A tryptophan stands out in this site on shikimate kinase from the Microgenomates group, its broad ring joining a patch of hydrophobic side chains. The binder is a nanobody, and numbering runs sequentially along each chain, without an antibody scheme. Every structure here is predicted, and every effect on binding is computed from those models, not measured.

Target: MNIVLIGMRGAGKTTVAKLLSKKLQKEVLETDDFIAKKAGMTIAEIVLMKGWDYFRDVETEVIADISKKDNVIISCGGGVVIRPKNIDLLKQNGKIFWLQVSVATLLNRIGHDQNRPSLTGKPQKEDMEETLKKRYTLYKNASNVSIDTEKLTKKEVAQKIIDSLWK

Starting nanobody: QVQLVETGGGSVQAGDSLTLSCAASERISGFEVLGWYRQVPGKEREPVAALDMRGNSTNYADSVEGRFTISRDNAKNTMYLRMSSLKPEDTAVYYCAALDLYDGLFLIKYWGQGTQVTVSS

Co-folded model of the target and the binder:
Amino acid sequence: MNIVLIGMRGAGKTTVAKLLSKKLQKEVLETDDFIAKKAGMTIAEIVLMKGWDYFRDVETEVIADISKKDNVIISCGGGVVIRPKNIDLLKQNGKIFWLQVSVATLLNRIGHDQNRPSLTGKPQKEDMEETLKKRYTLYKNASNVSIDTEKLTKKEVAQKIIDSLWK
Amino acid sequence: QVQLVETGGGSVQAGDSLTLSCAASERISGFEVLGWYRQVPGKEREPVAALDMRGNSTNYADSVEGRFTISRDNAKNTMYLRMSSLKPEDTAVYYCAALDLYDGLFLIKYWGQGTQVTVSS
Repeated sequence: MNIVLIGMRGAGKTTVAKLLSKKLQKEVLETDDFIAKKAGMTIAEIVLMKGWDYFRDVETEVIADISKKDNVIISCGGGVVIRPKNIDLLKQNGKIFWLQVSVATLLNRIGHDQNRPSLTGKPQKEDMEETLKKRYTLYKNASNVSIDTEKLTKKEVAQKIIDSLWK
Repeated sequence: QVQLVETGGGSVQAGDSLTLSCAASERISGFEVLGWYRQVPGKEREPVAALDMRGNSTNYADSVEGRFTISRDNAKNTMYLRMSSLKPEDTAVYYCAALDLYDGLFLIKYWGQGTQVTVSS
């Protein structure tokens, strides 16, 4: 059975996946790395040169391949939940954990990245909040387990995932 | 608001070179990818070049590969498109763009106003 991590960038998926890998001695598969390798371009290049539809097509192909593996940790991109087929494939041999953070906390973590444009503009902030709320419904419906990470360290999040595996 | 301003367009003859510049009102290092698009009248904008800001890799449309080079100067807050061996088919309005992807949730794309490049035979 695979351990599958979903959630927004900034929710700690990569760090938690590394902690789980060390404790459980399981390989981590980052879906975005496989997408970039299959396309021969970085994710950012794919989106600019080929568009989101092309990216989503390659993502679904990667998910189909990776979901056939067993006893791995699969760290997914934040948009994996947009296509229901991706979730259906991942659930065939995996348990899906949503690493949940509040919209406000997520925007604050992203806003402290000095390499990003400001998110404080009125129209952009309102649009992002609305879009995130819609995405929350997709994450909730896709996951077997939701873990509120707001008051937890990455180690505590990893431990909660491990404890859930025994039940 | 992020503003992008293109300069350096003009009329040239086939075989000539031009360099387009795009000055940004905010740090260009804050975007995930910088790029150039072009639009021929009656057609949709098409991507021409991409520069991934994380790893400095580049990608080009097949029609310009080997002739065009995208680059940036973070200190001047400017990106460039060096165009060599220009052909009449390169005649278009050229737009610079800066994108932030946010896991595909938010396609935030900022555009310049465009600069005309005309290549005569």

The starting nanobody serves as the current lead, and each candidate is built from and compared with the lead at that point.

## Positions 30, 57 and 58

Would G30N+S57L+T58R disrupt binding to the target? Yes, predicted binding is badly disrupted. In the lead, Gly30 of CDR1 forms a backbone hydrogen bond with target Asn115, while Ser57 and the Thr58 backbone in CDR2 bond to target Glu45. Leucine lacks serine's hydroxyl, a plausible cost, but the candidate cannot be placed reliably and no swap can be singled out.

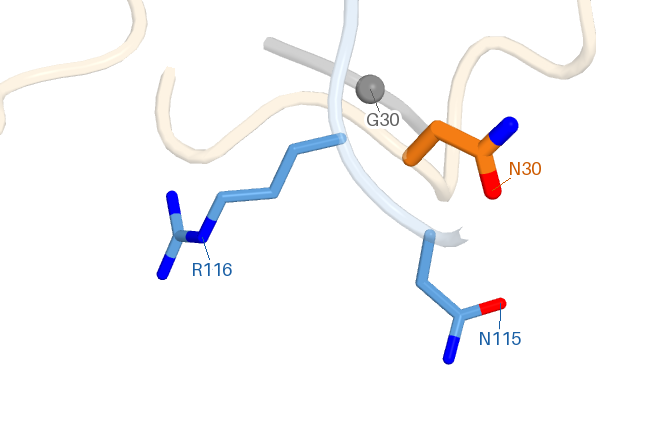
G30N is shown with target Asn115 and Arg116, with the old residue gray, the new one orange and target residues blue. Throughout, dashed lines are the polar contacts of just the one model drawn; only those that persist from model to model count as bonds in the text.

## Positions 33, 52 and 110

Could V33M+D52G+Y110F give the binder a tighter hold? No, the modelled hold is far looser. Val33 in CDR1 normally rests on target Ala44 and Leu48, Asp52 in CDR2 hydrogen-bonds to target Thr42, and Tyr110 in CDR3 grazes target Gln124. No dependable complex emerges, perhaps because methionine crowds its neighbours or glycine gives up the hydrogen bond.

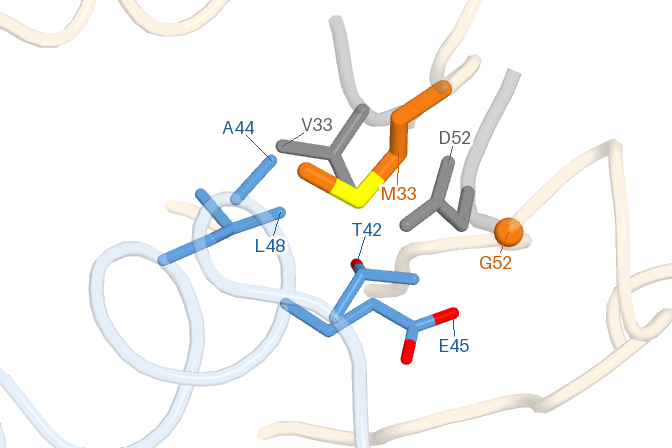
V33M+D52G appears with target Thr42, Ala44, Glu45 and Leu48.

## Positions 102 and 107

How does Y102Q+L107V affect recognition of the target? Predicted recognition is essentially the same, so the lead stays. In CDR3, Tyr102 lies against target Ile110, Arg116 and Leu119, whereas glutamine only skims that region. Valine keeps Leu107's contact with target Trp52. Smaller side chains seem tolerable here, at least as a pair.

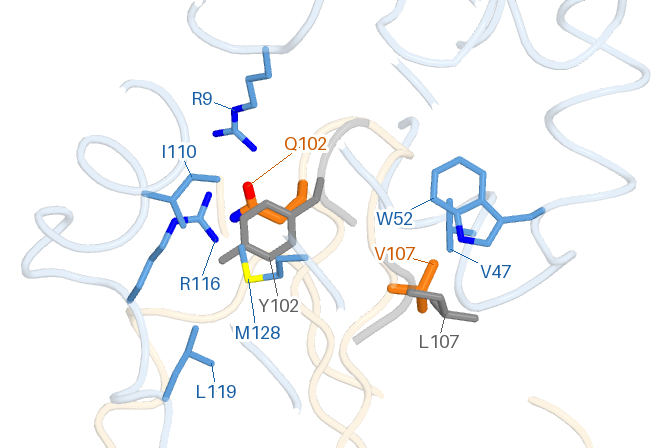
Y102Q+L107V is drawn with target Trp52, Ile110, Arg116 and Leu119.

## Positions 33 and 57

Would V33I+S57A disrupt binding? Yes, severely, according to the prediction. Isoleucine adds a carbon where Val33 meets target Ala44 and Leu48, and alanine removes the hydroxyl that Ser57 offers target Glu45. Although both swaps look mild, the nanobody finds no convincing position, and either could be responsible.

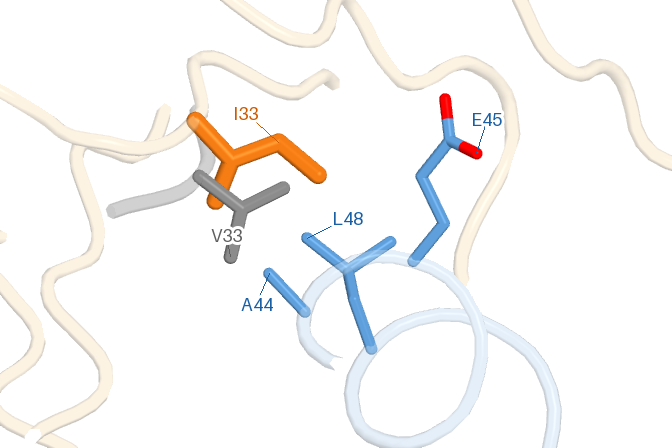
V33I appears beside target Ala44, Glu45 and Leu48.

## Positions 30 and 103

Could G30E+D103S tighten the hold? No, a much looser hold is expected. Glu30 touches target Asn115 without glycine's backbone hydrogen bond. In CDR3, Ser103 still meets target Arg9 but loses aspartate's bond to that residue's backbone and its contact with target Gly78. Binder Phe31 also leaves target Pro117, and binder Glu32 loses its salt bridge to target Arg116, suggesting that CDR1 shifts.

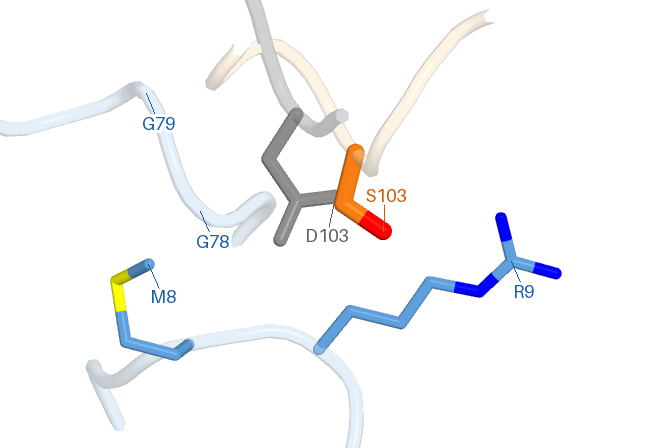
D103S is shown with target Met8, Arg9, Gly78 and Gly79.

## Positions 31 and 32

What does F31I+E32N do to recognition? Recognition suffers in the model. Phe31 in CDR1 leans on target Pro117, a pairing that suits aromatic rings, while isoleucine finds no lasting partner. Asn32 gives up glutamate's salt bridges to target Arg9 and Arg116 and merely brushes target Ala44. Either loss could matter, and binder Tyr102's new contacts with target Met8 and Arg9 apparently fail to compensate.

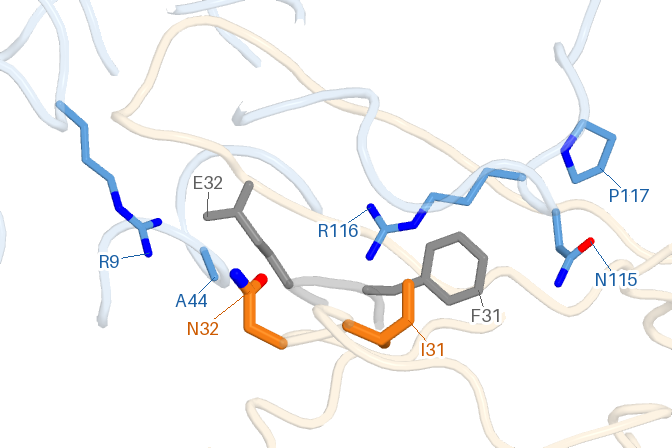
F31I+E32N appears with target Arg9, Ala44, Arg116 and Pro117.

## Positions 29, 52 and 101

Would S29L+D52E+L101D disrupt binding? Yes, computed binding is far weaker. In the lead, Ser29 only grazes target Asn115, Asp52 bonds to target Thr42, and Leu101 of CDR3 nestles against target Ala44, Val47 and Trp52. A charge in that greasy patch is probably costly, though the longer acid at binder position 52 may also hurt. There is no trustworthy structure to settle the matter.

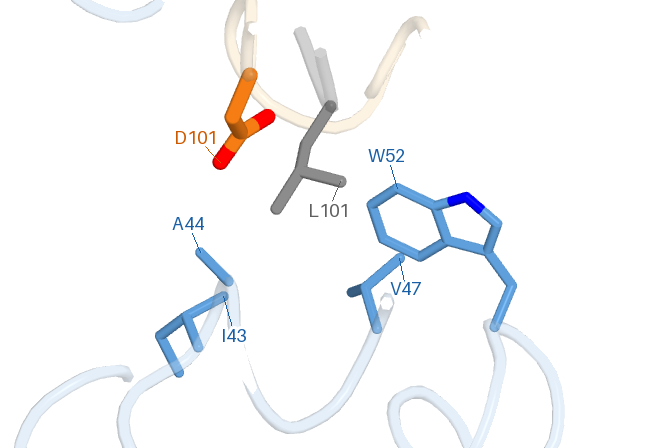
L101D is drawn with target Ile43, Ala44, Val47 and Trp52.

## Positions 57, 99 and 104

Could S57K+L99I+G104N give a firmer hold? No, the predicted hold is far looser. In CDR3, Ile99 keeps leucine's contact with target Leu48. Where Gly104 hardly engaged the target, asparagine hydrogen-bonds to its Asp32 and Arg56 and meets its Trp52 and Phe55. However, Lys57 scarcely reaches target Glu45 despite its opposite charge, and binder Thr58 and Asn59 let go of that glutamate too. These CDR2 losses may outweigh the new contacts.

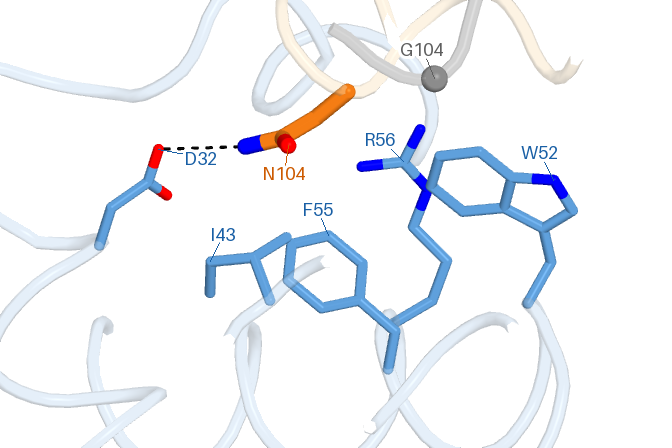
G104N appears with target Asp32, Trp52, Phe55 and Arg56.

## Positions 33 and 106

How does recognition respond to V33K+F106Y? It is predicted to suffer greatly. Lysine brings length and charge to Val33's place against target Ala44 and Leu48. Tyrosine adds a hydroxyl where Phe106 of CDR3 meets target Met128, Thr131 and Leu132. Either polar group might suit these largely nonpolar surfaces poorly, but the modelled complex is too uncertain to tell.

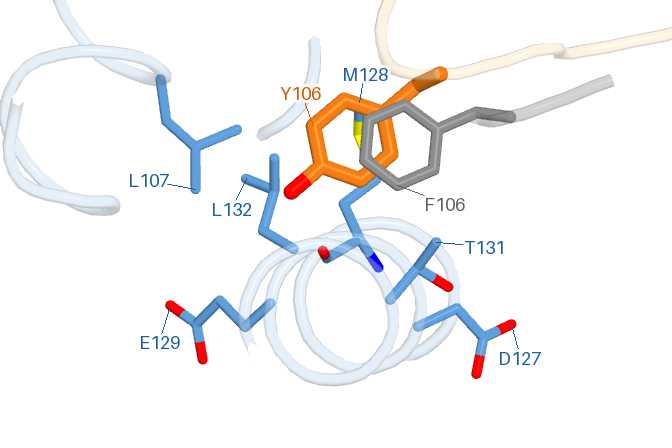
F106Y is overlaid on the lead's pose near target Met128, Thr131 and Leu132.

## Positions 58 and 99

Would T58N+L99Y disrupt binding? Yes, modelled binding weakens. Asn58 preserves threonine's backbone bond to target Glu45, and Tyr99 rests on target Leu48 as leucine did. Binder Asp52 trades contact with target Glu45 for Ala44, but the contacts do not clearly explain the decline.

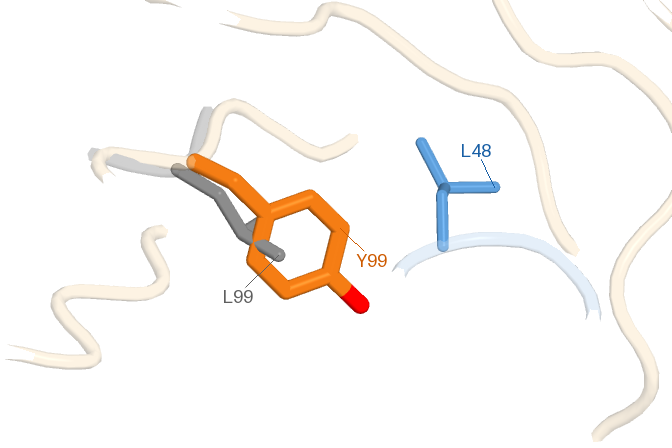
L99Y is shown beside target Leu48.

## Positions 57, 105 and 106

Could S57I+L105K+F106Y strengthen the hold? No, it is expected to be far looser, and no reliable arrangement emerges. Leu105 of CDR3 normally sits among target Met8, Thr131, Leu132 and Arg135, where lysine could face both burial and repulsion. The other swaps remove Ser57's hydroxyl from beside target Glu45 and add one near target Met128, so the cause remains open.

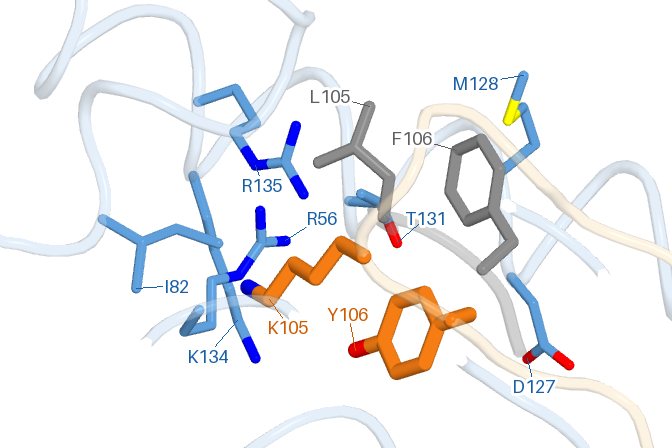
L105K+F106Y appears with target Ile82, Met128, Thr131 and Arg135.

## Positions 32 and 34

What effect does E32S+L34M have on recognition? Predicted recognition improves, and this candidate becomes the current lead. Ser32 abandons glutamate's salt bridges to target Arg9 and Arg116 and only brushes target Ala44. Met34, like the leucine before it, just grazes target Leu48. Meanwhile, binder Tyr102 gains contact with target Met8 and Arg9, including a hydrogen bond to the latter's backbone.

The salt bridges thus appear dispensable. Tyr102 makes the same gains with F31I+E32N, however, so those alone cannot explain the result. Keeping binder Phe31 may be the difference, or Met34 may help shape the loop.

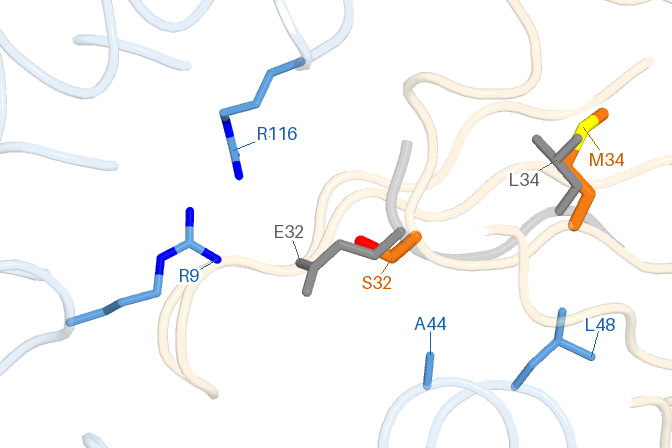
E32S+L34M is drawn with target Arg9, Ala44, Leu48 and Arg116.

## Positions 101, 104 and 107

Would L101I+G104N+L107S disrupt binding? No, it enhances predicted binding, and these CDR3 swaps join E32S+L34M in the current lead. Ile101 retains leucine's packing against target Ala44, Val47 and Trp52. Asn104 keeps the backbone bond that Gly104 made to target Arg56, while adding a hydrogen bond to target Asp32 and contact with target Phe55. Ser107 gives up leucine's contact with target Val47 but stays against target Trp52 and now hydrogen-bonds to it.

The gain may come from adding polar bonds while preserving most of the packing, though no swap is tested alone. G104N also appears in the unsuccessful S57K+L99I+G104N, which shows how much a swap's companions can matter.

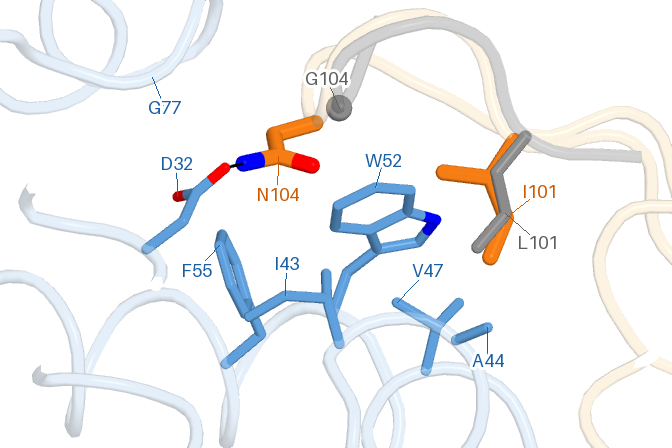
L101I+G104N appears with target Asp32, Ala44, Val47, Trp52 and Phe55.

## Positions 32 and 52

Could S32R+D52M give a tighter hold? No, the computed hold is much looser. Replacing the barely engaged Ser32 with arginine puts a positive charge near target Arg9. Met52 spreads over target Thr42, Ala44 and Glu45 but lacks aspartate's hydrogen bond to that threonine. Repulsion, the missing bond or both could explain the drop.

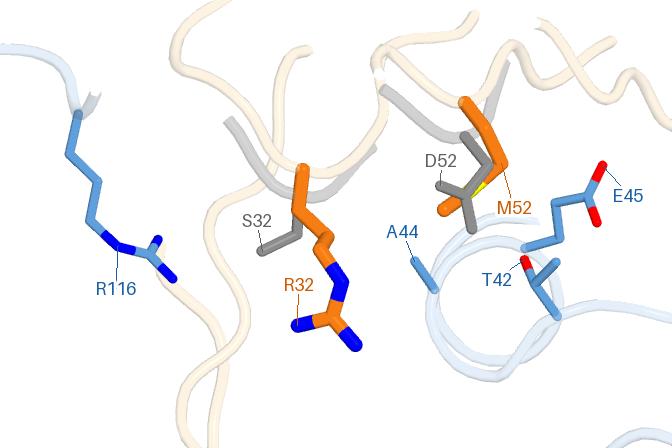
S32R+D52M is shown with target Thr42, Ala44, Glu45 and Arg116.

## Positions 33, 102 and 106

How does V33S+Y102W+F106I change recognition? Recognition is predicted to suffer. Ser33 bonds to the backbone of target Ala44 but loses valine's contact with target Leu48. Trp102 keeps tyrosine's partners Ile110 and Arg116 and also reaches target Met8, Arg9 and Leu132, while Ile106 stays on target Met128 and Thr131. Elsewhere, binder Gly30 and Leu105 lose backbone bonds to target Asn115 and Arg56, respectively. Broader packing apparently does not offset the losses.

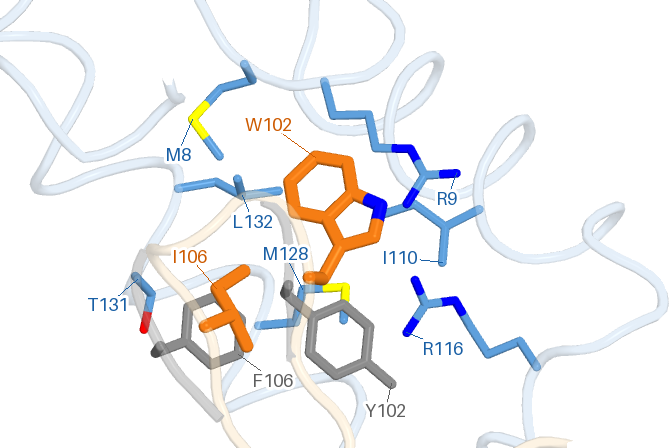
Y102W+F106I appears with target Met8, Arg9, Ile110, Arg116, Met128 and Leu132.

## Positions 32, 100 and 101

Would S32Q+D100Y+I101W disrupt binding? No, predicted binding looks undisturbed, and the lead is unchanged. Gln32, like serine, makes only glancing contact. Tyr100 keeps aspartate's contact with target Pro117 and adds target Arg116. Trp101 covers the same hydrophobic patch as isoleucine but loses the backbone bond to that arginine. There seems to be room for larger rings, with no net benefit.

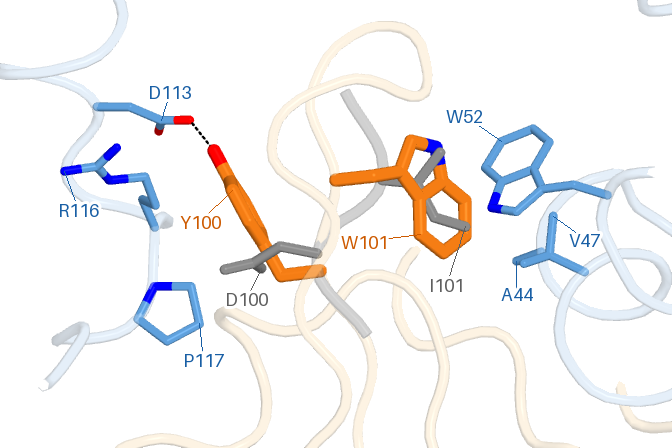
D100Y+I101W is drawn with target Ala44, Val47, Trp52, Arg116 and Pro117.

## Positions 33, 102 and 104

Could V33M+Y102E+N104A tighten the hold? No, the modelled hold is far looser, with no credible placement on the target. Methionine again enlarges Val33 beside target Ala44 and Leu48. Glutamate brings charge where Tyr102 lies on target Ile110, Arg116 and Met128, and alanine cannot reproduce Asn104's bond to target Asp32. Any of these could contribute.

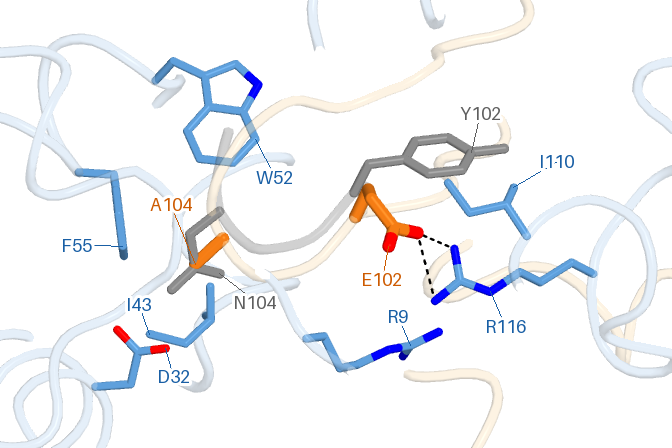
Y102E+N104A appears with target Asp32, Phe55, Ile110 and Arg116.

## What this target wants

The best design carries E32S+L34M+L101I+G104N+L107S. Its interface is modelled with confidence, and it is predicted to bind far better than the starting nanobody.

Final nanobody: QVQLVETGGGSVQAGDSLTLSCAASERISGFSVMGWYRQVPGKEREPVAALDMRGNSTNYADSVEGRFTISRDNAKNTMYLRMSSLKPEDTAVYYCAALDIYDNLFSIKYWGQGTQVTVSS

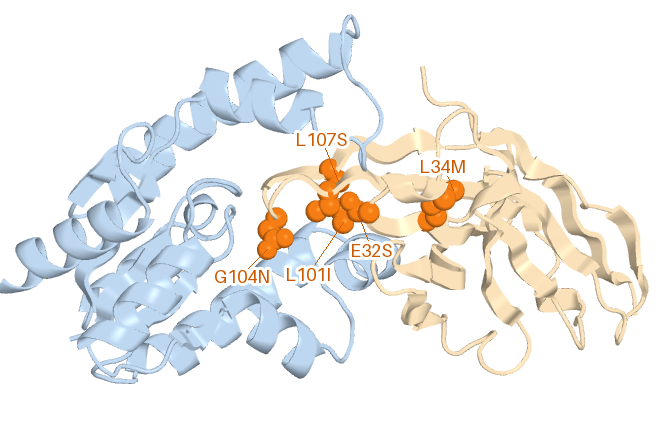
The whole final complex shows the target in pale blue and the binder in pale orange, with side chains that differ from the start as orange spheres.

The predictions favor hydrophobic cover for the target's Ala44, Val47, Leu48, Met49 and Trp52. Binder Val33, Ala50, Leu99 and Ile101 supply it, helped by framework Tyr37 and Pro47. Binder position 101 accommodates leucine, isoleucine or tryptophan, whereas every candidate replacing Val33 fares worse, though always alongside other swaps.

Around that patch, the models favor short polar side chains. Binder Asp52 pairs with target Thr42, Ser57 with target Glu45, Asn104 with target Asp32, and Ser107 with target Trp52. The best design also keeps Gly30 and Phe31 against target Asn115 and Pro117, Asp103 at the backbone of target Arg9, and nonpolar Leu105 and Phe106 against target Met8 and Met128. A small neutral residue appears sufficient at binder position 32.

Because the swaps come in groups, the cautions are inferences. The predictions argue against positive charge near target Arg9, against charge at binder positions 101 and 105, against extra bulk at 33 or a hydroxyl at 106, and against giving up CDR2's hydrogen bonds to target Thr42 and Glu45.